Side-chain changes in a minibinder directed at a bacterial transcriptional regulator

The target was a bacterial transcriptional regulator, or possibly one domain of it.

Target sequence: MKAIIEVKRRGSVFNPARKQIAEAGRGRTPDYRLSFESARTLFAELTPARLDLLNTLRGLGPSSVYALAKAAGRNYSNVHTDIARLTELGLVDRNEDDTVEVKFNAVEIRMALEQAA

Starting binder sequence: SEEELEELFAGIIYYGLAPNILNLLKERKELTPEEELFYRFAKFLMKKYKVKFLIGPGKFKTVEEVKKIFREFKKEEEAKQ

Computed backbone of the complex, before any changes:
């Protein structure tokens, strides 16, 4: 399963959701899609440090935020903030035992370009 | 129709699509009535289950469970009239 992170032109948020629901209803496990309406917004949220953190967490498996911060060589408070935001975006799962994990095996960033005038 | 919106919103919650949609909606300065309704439903769910985030699939057993919660939400909205 992959996380597909994309910049998409402004449009209906519900039409793409209808399509994803239809695919899931047919028993397919779709890739996770996270959309932003601009590259500025995307990279404001998905900084190099946060992307590196996803990769570190993927390699560790289910971990406490404290253990993750040690593995990443980063300040705990900053990692805690990054993980909270990544969880809110659906890129990190929080388990019932309060560990966090990344279930994706890849992150793809996509941006469609405008048509030539 | 109300039935189509109920099915859609319940599906969004059940299949774990809410984080993406809420991320898109938070950047918009004006929301459509349907987008506002979804946002209020998501807030209702977060309050009901005492969670900070609506997260991935598996929280609910069936789409019907979520539809029932949506109907409860709608009744509370009408009671505020």
């Amino acid at each position: 399963m992959k996380a597909i992170i994309e910049v998409k032109r402004r449009g209906s948020v519900f039409n793409p959701a209808r399509k994803q629901i239809a695919e899931a209803g047919r028993g397919r496990t779709p890739d996770y899609r996270l959309s932003f309406e601009s590259a500025r917004t995307l990279f404001a949220e998905l900084t190099p440090a946060r992307l590196d953190l996803l990769n570190t967490l993927r390699g560790l498996g289910p971990s406490s935020v404290y253990a993750l911060a040690k593995a990443a060589g980063r300040n705990y408070s900053n990692v805690h903030t990054d993980i909270a935001r990544l969880t809110e975006l659906g890129l990190v799962d929080r388990n019932e035992d309060d560990t966090v994990e990344v279930k994706f095996n890849a992150v793809e960033i996509r941006m469609a370009l405008e048509q030539a005038a | 129709s109300e039935e189509e919106l109920e099915e859609l919103f319940a599906g969004i919650i059940y299949y774990g699509l809410a984080p993406n949609i809420l991320n898109l909606l938070k950047e918009r300065k004006e929301l459509t009535p349907e987008e506002e309704l979804f946002y209020r439903f998501a807030k209702f769910l977060m309050k009901k289950y005492k969670v900070k985030f609506l997260i991935g699939p598996g929280k609910f057993k069936t789409v019907e469970e979520v539809k029932k919660i949506f109907r409860e939400f709608k009744k509370e909205e009408e009671a505020k009239q």

Every structure and binding outcome described here was predicted by computation rather than measured.

1. The first round changed the binder by Leu8Lys and Leu24Gln, which was predicted to weaken binding. In the first helix, Lys8 still touched target Phe14 but placed a positive charge beside target Arg18, where leucine had packed, a plausible source of repulsion. In the second helix, Gln24 kept leucine's contacts with target Val13 and Ser35 but lost Phe36 and Glu37.

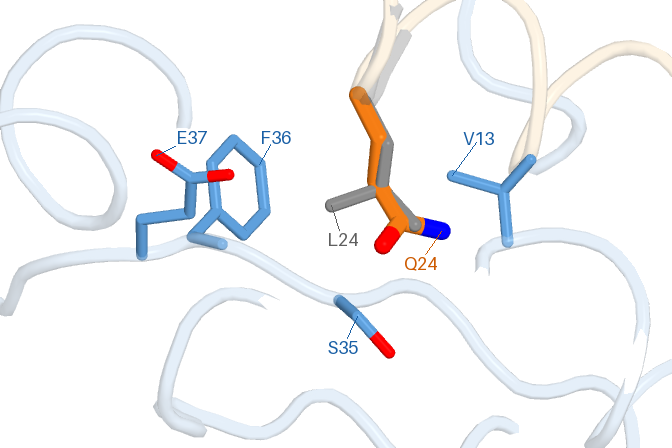
Leu24Gln beside target Val13, Ser35, Phe36 and Glu37, with the old side chain gray, the new one orange and target residues blue. Throughout, dashed lines are the polar contacts of just the one model drawn; the discussion ignores those that don't recur across predictions.

2. With Leu17His and Glu30Asp, predicted binding weakened greatly. Leu17, in the binder's second helix, had packed against target Ala17, Gln20 and Ile21; histidine lost Ile21, perhaps because its polar ring fitted this helical surface poorly. Binder loop position 30 made no stable contact in either form.

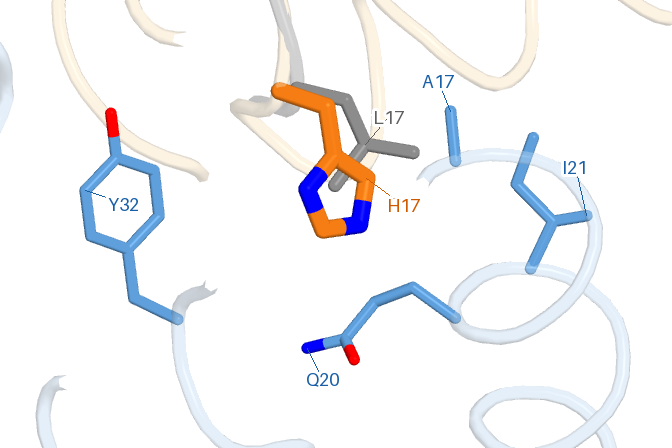
Leu17His with target Ala17, Gln20, Ile21 and Tyr32.

3. Tyr15Val, Gly16Asn and Ile55Val together were predicted to weaken binding severely. Binder Tyr15 had covered target Ile21 and Ala24, whereas the shorter valine reached only Ala24, suggesting a loss of hydrophobic packing. The binder's loop positions 16 and 55 only grazed the target before and after.

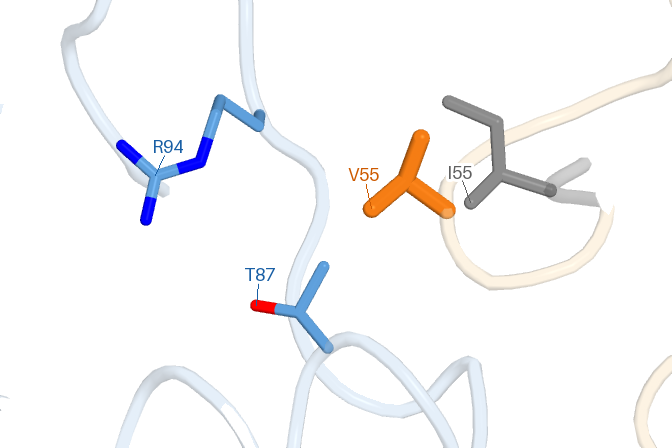
Ile55Val near target Thr87 and Arg94.

4. A large predicted weakening followed Ile12Phe, Asn20Ile and Leu24Lys, and no reliable bound structure emerged. Binder Ile12 had packed against target Phe14 and Ala17, and Leu24 around target Val13. Binder Asn20 had hydrogen-bonded to the strand backbone at target Arg33 and Ser35, which an isoleucine side chain cannot do, although the cause could not be isolated.

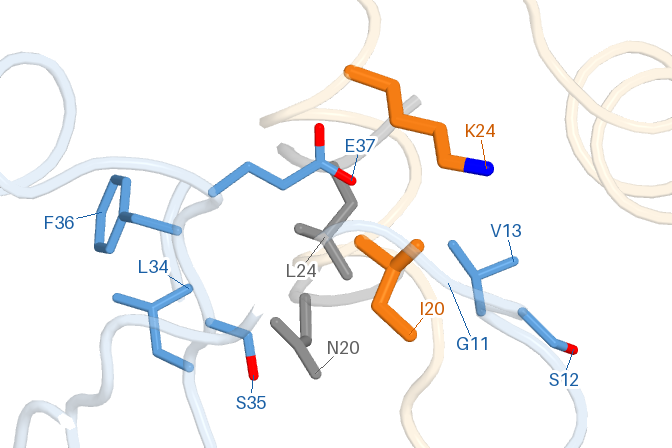
Asn20Ile and Leu24Lys, laid onto the earlier design's pose, near target Val13, Leu34, Ser35 and Phe36.

5. Phe9Leu and Ile12Leu, both in the binder's first helix, were predicted to weaken binding sharply. Leu9 scarcely reached target Phe14, against which phenylalanine had packed. Leu12 kept Phe14 but exchanged target Ala17 for Ile21, and binder Phe38 lost Phe14. The hydrophobic cluster around this ring appeared sensitive to shape.

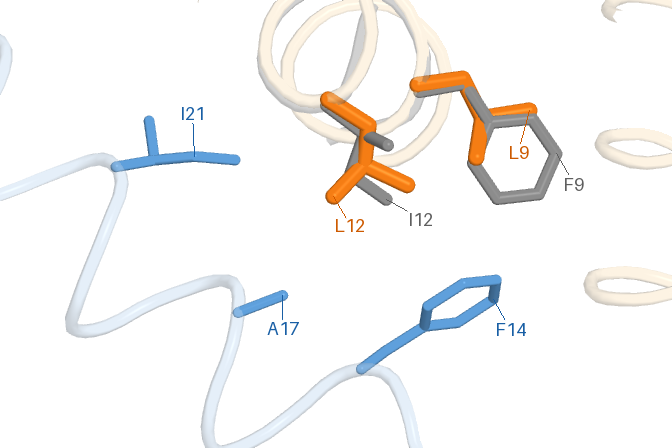
Ile12Leu and Phe9Leu beside target Phe14, Ala17 and Ile21.

6. Binding was predicted to weaken substantially with Tyr15Phe, Leu24Glu and Phe38Tyr. Both aromatic replacements kept their contacts. Binder Glu24 hydrogen-bonded to target Ser35 but lost Phe36 and Glu37, and binder Asn23 lost its bond to the Ser35 backbone. A carboxylate may have been costly so near the target's acidic Glu37.

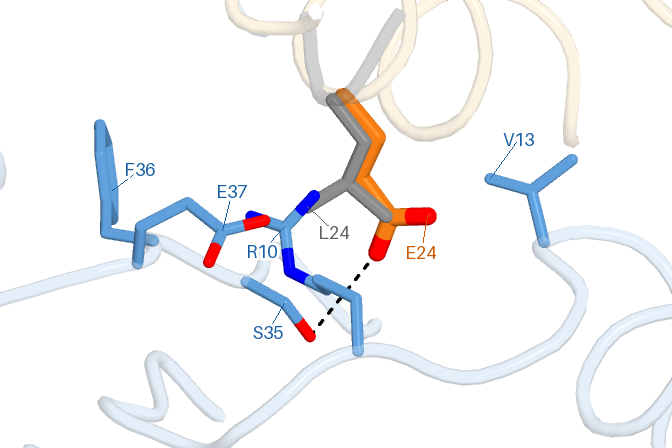
Leu24Glu among target Arg10, Val13, Ser35, Phe36 and Glu37.

7. Gly11Met, Tyr15Ile and Phe38Tyr were predicted to weaken binding greatly, leaving the binder's placement uncertain. Binder Gly11 had lain just against target Ile21, so methionine may have crowded that helix, while isoleucine removed the ring covering target Ile21 and Ala24. The added hydroxyl at binder position 38, previously against target Phe14, could not be assessed.

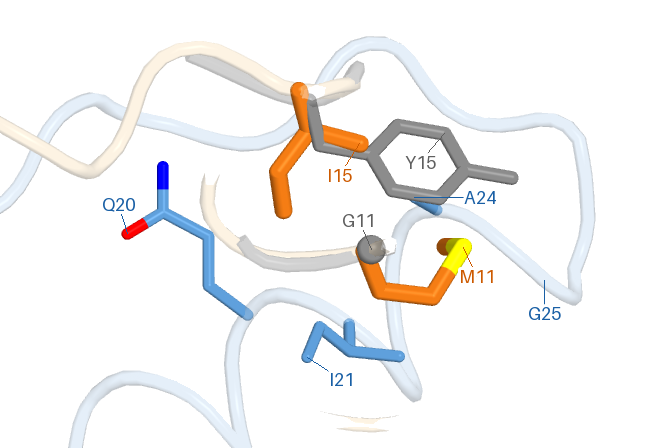
Tyr15Ile and Gly11Met near target Gln20, Ile21, Ala24 and Gly25.

8. The combination of Leu17Asn, Lys26Asn and Glu35Asp was predicted to weaken binding. Binder Asn17 traded packing against target Ala17 and Ile21 for hydrogen bonds to Gln20 and the Arg33 backbone. Binder Asn26 gave up lysine's salt bridge with target Glu45, along with its unfavorable proximity to Arg85, and the shorter Asp35 largely withdrew from target Phe14. The losses may have outweighed the new bonds.

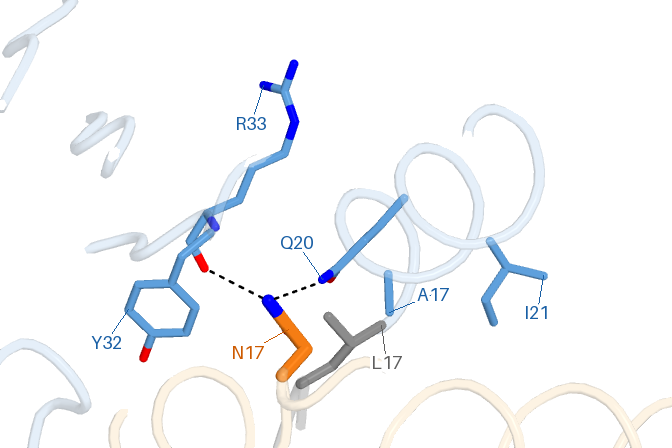
Leu17Asn with target Ala17, Gln20, Ile21, Tyr32 and Arg33.

9. Paired with Phe9Met, Leu17Asn was predicted to strengthen binding, and both changes were carried forward. Binder Asn17 again bonded to target Gln20 and the Arg33 backbone, this time retaining Ala17, and the backbone of binder Tyr15 gained a bond to Gln20. Met9 only brushed target Phe14. The polar network was therefore the likelier benefit, and round 8 probably suffered from its other changes.

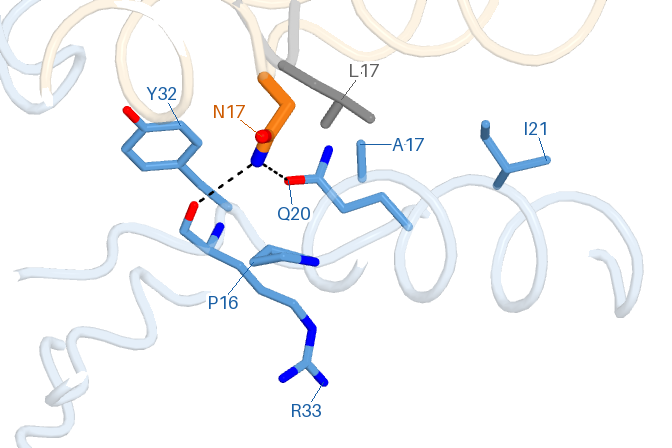
Leu17Asn among target Pro16, Ala17, Gln20, Ile21, Tyr32 and Arg33.

10. Relative to this new best design so far, Pro19Ile and Phe53Thr were predicted to weaken binding markedly. Binder position 19 moved from target Leu89 and Gly90 to Glu88 and Leu89, and the small Thr53 lost phenylalanine's packing against target Thr87. Binder Asn20 also lost target Tyr32, perhaps because proline had shaped the start of the second helix.

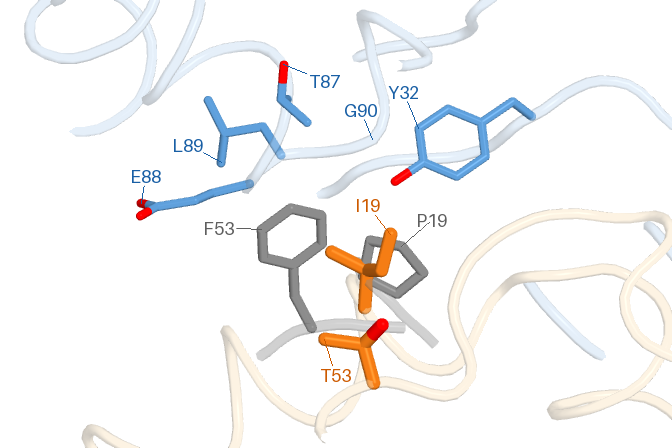
Pro19Ile and Phe53Thr near target Tyr32, Thr87, Glu88, Leu89 and Gly90.

11. Leu8Phe, Met9Val and Asn20Met brought a severe predicted weakening, with no dependable docking arrangement. Binder Leu8 had packed against target Phe14 and Arg18, while Met9 contributed little contact. As in round 4, a nonpolar residue replaced binder Asn20, whose amide had bonded to the target's Ser35 backbone, hinting that this bond mattered.

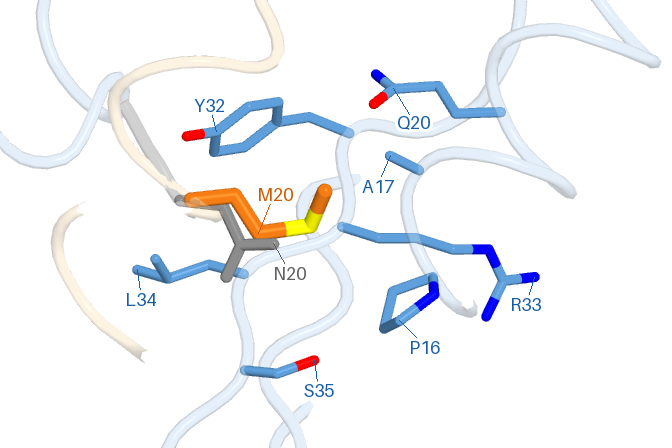
Asn20Met near target Gln20, Tyr32, Arg33, Leu34 and Ser35.

12. Predicted binding weakened steeply after Glu7Ala and Gly11Val. Both binder positions had only grazed target Ile21; Ala7 lost that contact, whereas Val11 packed against it. The contacts did not explain the result, though a branched side chain may have held the two helices apart.

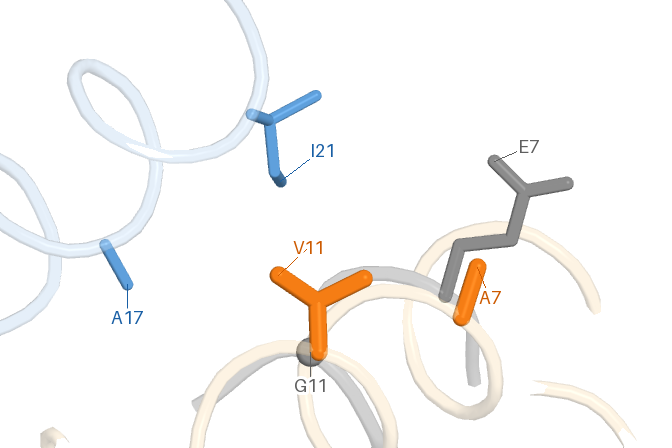
Gly11Val and Glu7Ala beside target Ala17 and Ile21.

13. Leu24Ala, Ile55Lys and Ile69Val were predicted to strengthen binding, and all three were retained. Binder loop position 55, previously without stable contact, now formed a salt bridge with target Asp93 and a hydrogen bond to the Gly90 backbone, the most plausible gain. Ala24 surrendered nearly all of leucine's packing, including target Ser35, Phe36 and Glu37, so that packing appeared dispensable. Val69, in the binder's fourth helix, stayed clear of the target.

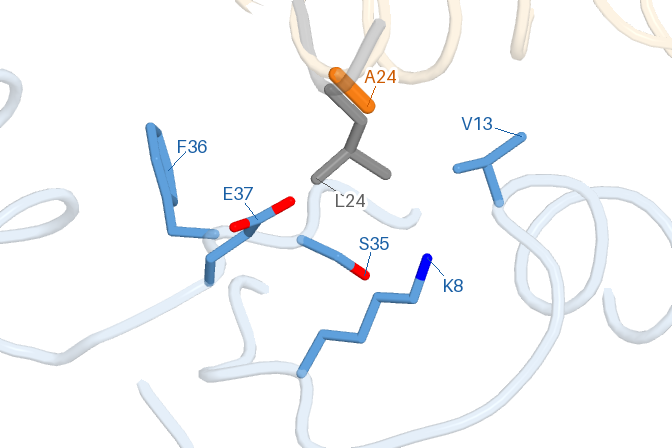
Leu24Ala with target Lys8, Val13, Ser35, Phe36 and Glu37.

14. Against the updated best design so far, Ile12Leu, Leu54Glu and Lys67Ile were predicted to weaken binding greatly. Binder Leu12 added target Ala17 to its Phe14 contact, but the binder shifted and its Asn17 lost target Gln20, bonding instead to Tyr32 and the Glu88 backbone. Binder positions 54 and 67 made no stable target contact, so any effect of theirs was probably indirect.

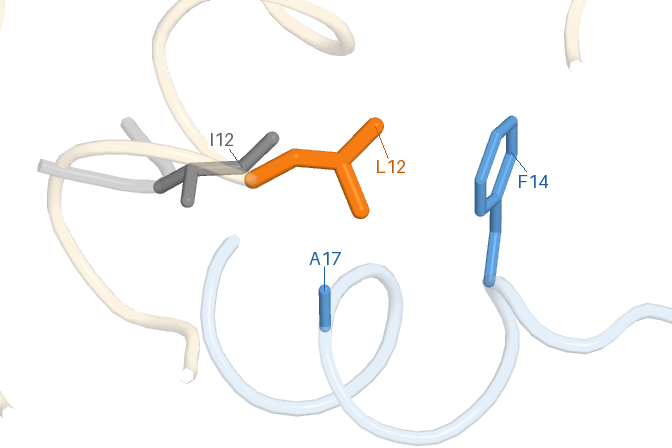
Ile12Leu against target Phe14 and Ala17.

15. Ile12Met, Pro19Glu and Arg28Val were predicted to weaken binding. Binder Met12 reached target Val13 and Ala17 as well as Phe14. Binder Glu19 left target Gly90 for a salt bridge with Arg85, but lay near the like-charged Glu88, while Val28 removed a positive charge near target Lys8. The binder again shifted and its Asn17 lost target Gln20, which may have outweighed the gains.

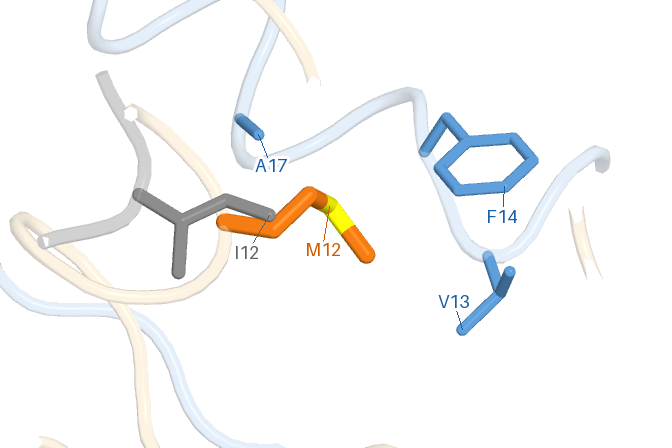
Ile12Met against target Val13, Phe14 and Ala17.

16. For Gly11Val with Asn23Arg, the prediction was much weaker binding. Binder Arg23 exchanged asparagine's hydrogen bond to target Arg85 and packing against Leu89 for Phe36 and a bond to the Ser35 backbone. Binder Val11 pressed against target Ala17 and Ile21, while Tyr15 lost target Ile21, Ala24 and its bond to Gln20, consistent with crowding at position 11.

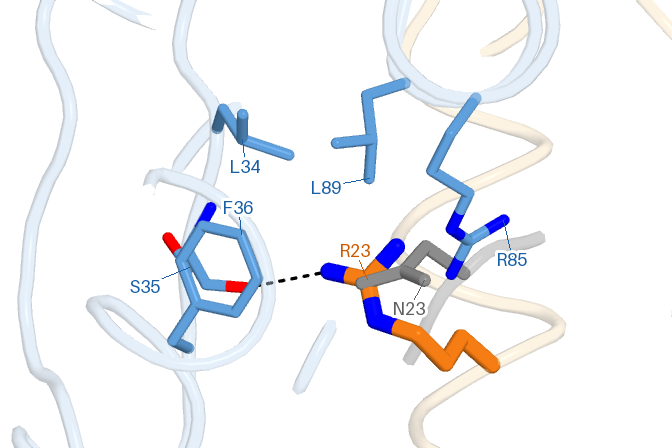
Asn23Arg among target Leu34, Ser35, Phe36, Arg85 and Leu89.

The best design overall came from round 13 and carried Phe9Met, Leu17Asn, Leu24Ala, Ile55Lys and Ile69Val. It was predicted to bind much more strongly than the starting binder, through a confidently modelled interface.

Final binder sequence: SEEELEELMAGIIYYGNAPNILNALKERKELTPEEELFYRFAKFLMKKYKVKFLKGPGKFKTVEEVKKVFREFKKEEEAKQ

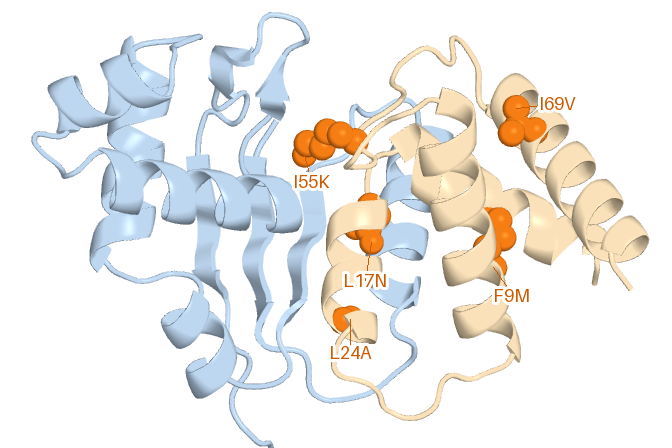
The final complex, with the target pale blue, the binder pale orange and side chains differing from the start shown as orange spheres.

Because changes always came in groups, the preferences at single positions remained inferences. The predictions favored a hydrophobic cluster around target Phe14, including binder Leu8, Ile12, Ile21 and Phe38, with Tyr15 covering target Ile21 and Ala24. They favored short amides at binder positions 17, 20 and 23, bonding to target Gln20, the backbone of Arg33 and Ser35, and Arg85. On the remaining flank, they favored binder Pro19 against target Gly90, an aromatic ring at 53 against target Thr87 and Glu88, and lysine at 55 paired with target Asp93.

The predictions disfavored designs that added a side chain at binder Gly11, replaced Ile12, Tyr15 or Pro19, made position 20 nonpolar, or put a positive charge beside target Arg18. Binder position 24 tolerated alanine, whereas every design with a long polar residue there fared worse. Added contacts were not sufficient for stronger predicted binding when the hydrogen bonds around target Gln20 were lost.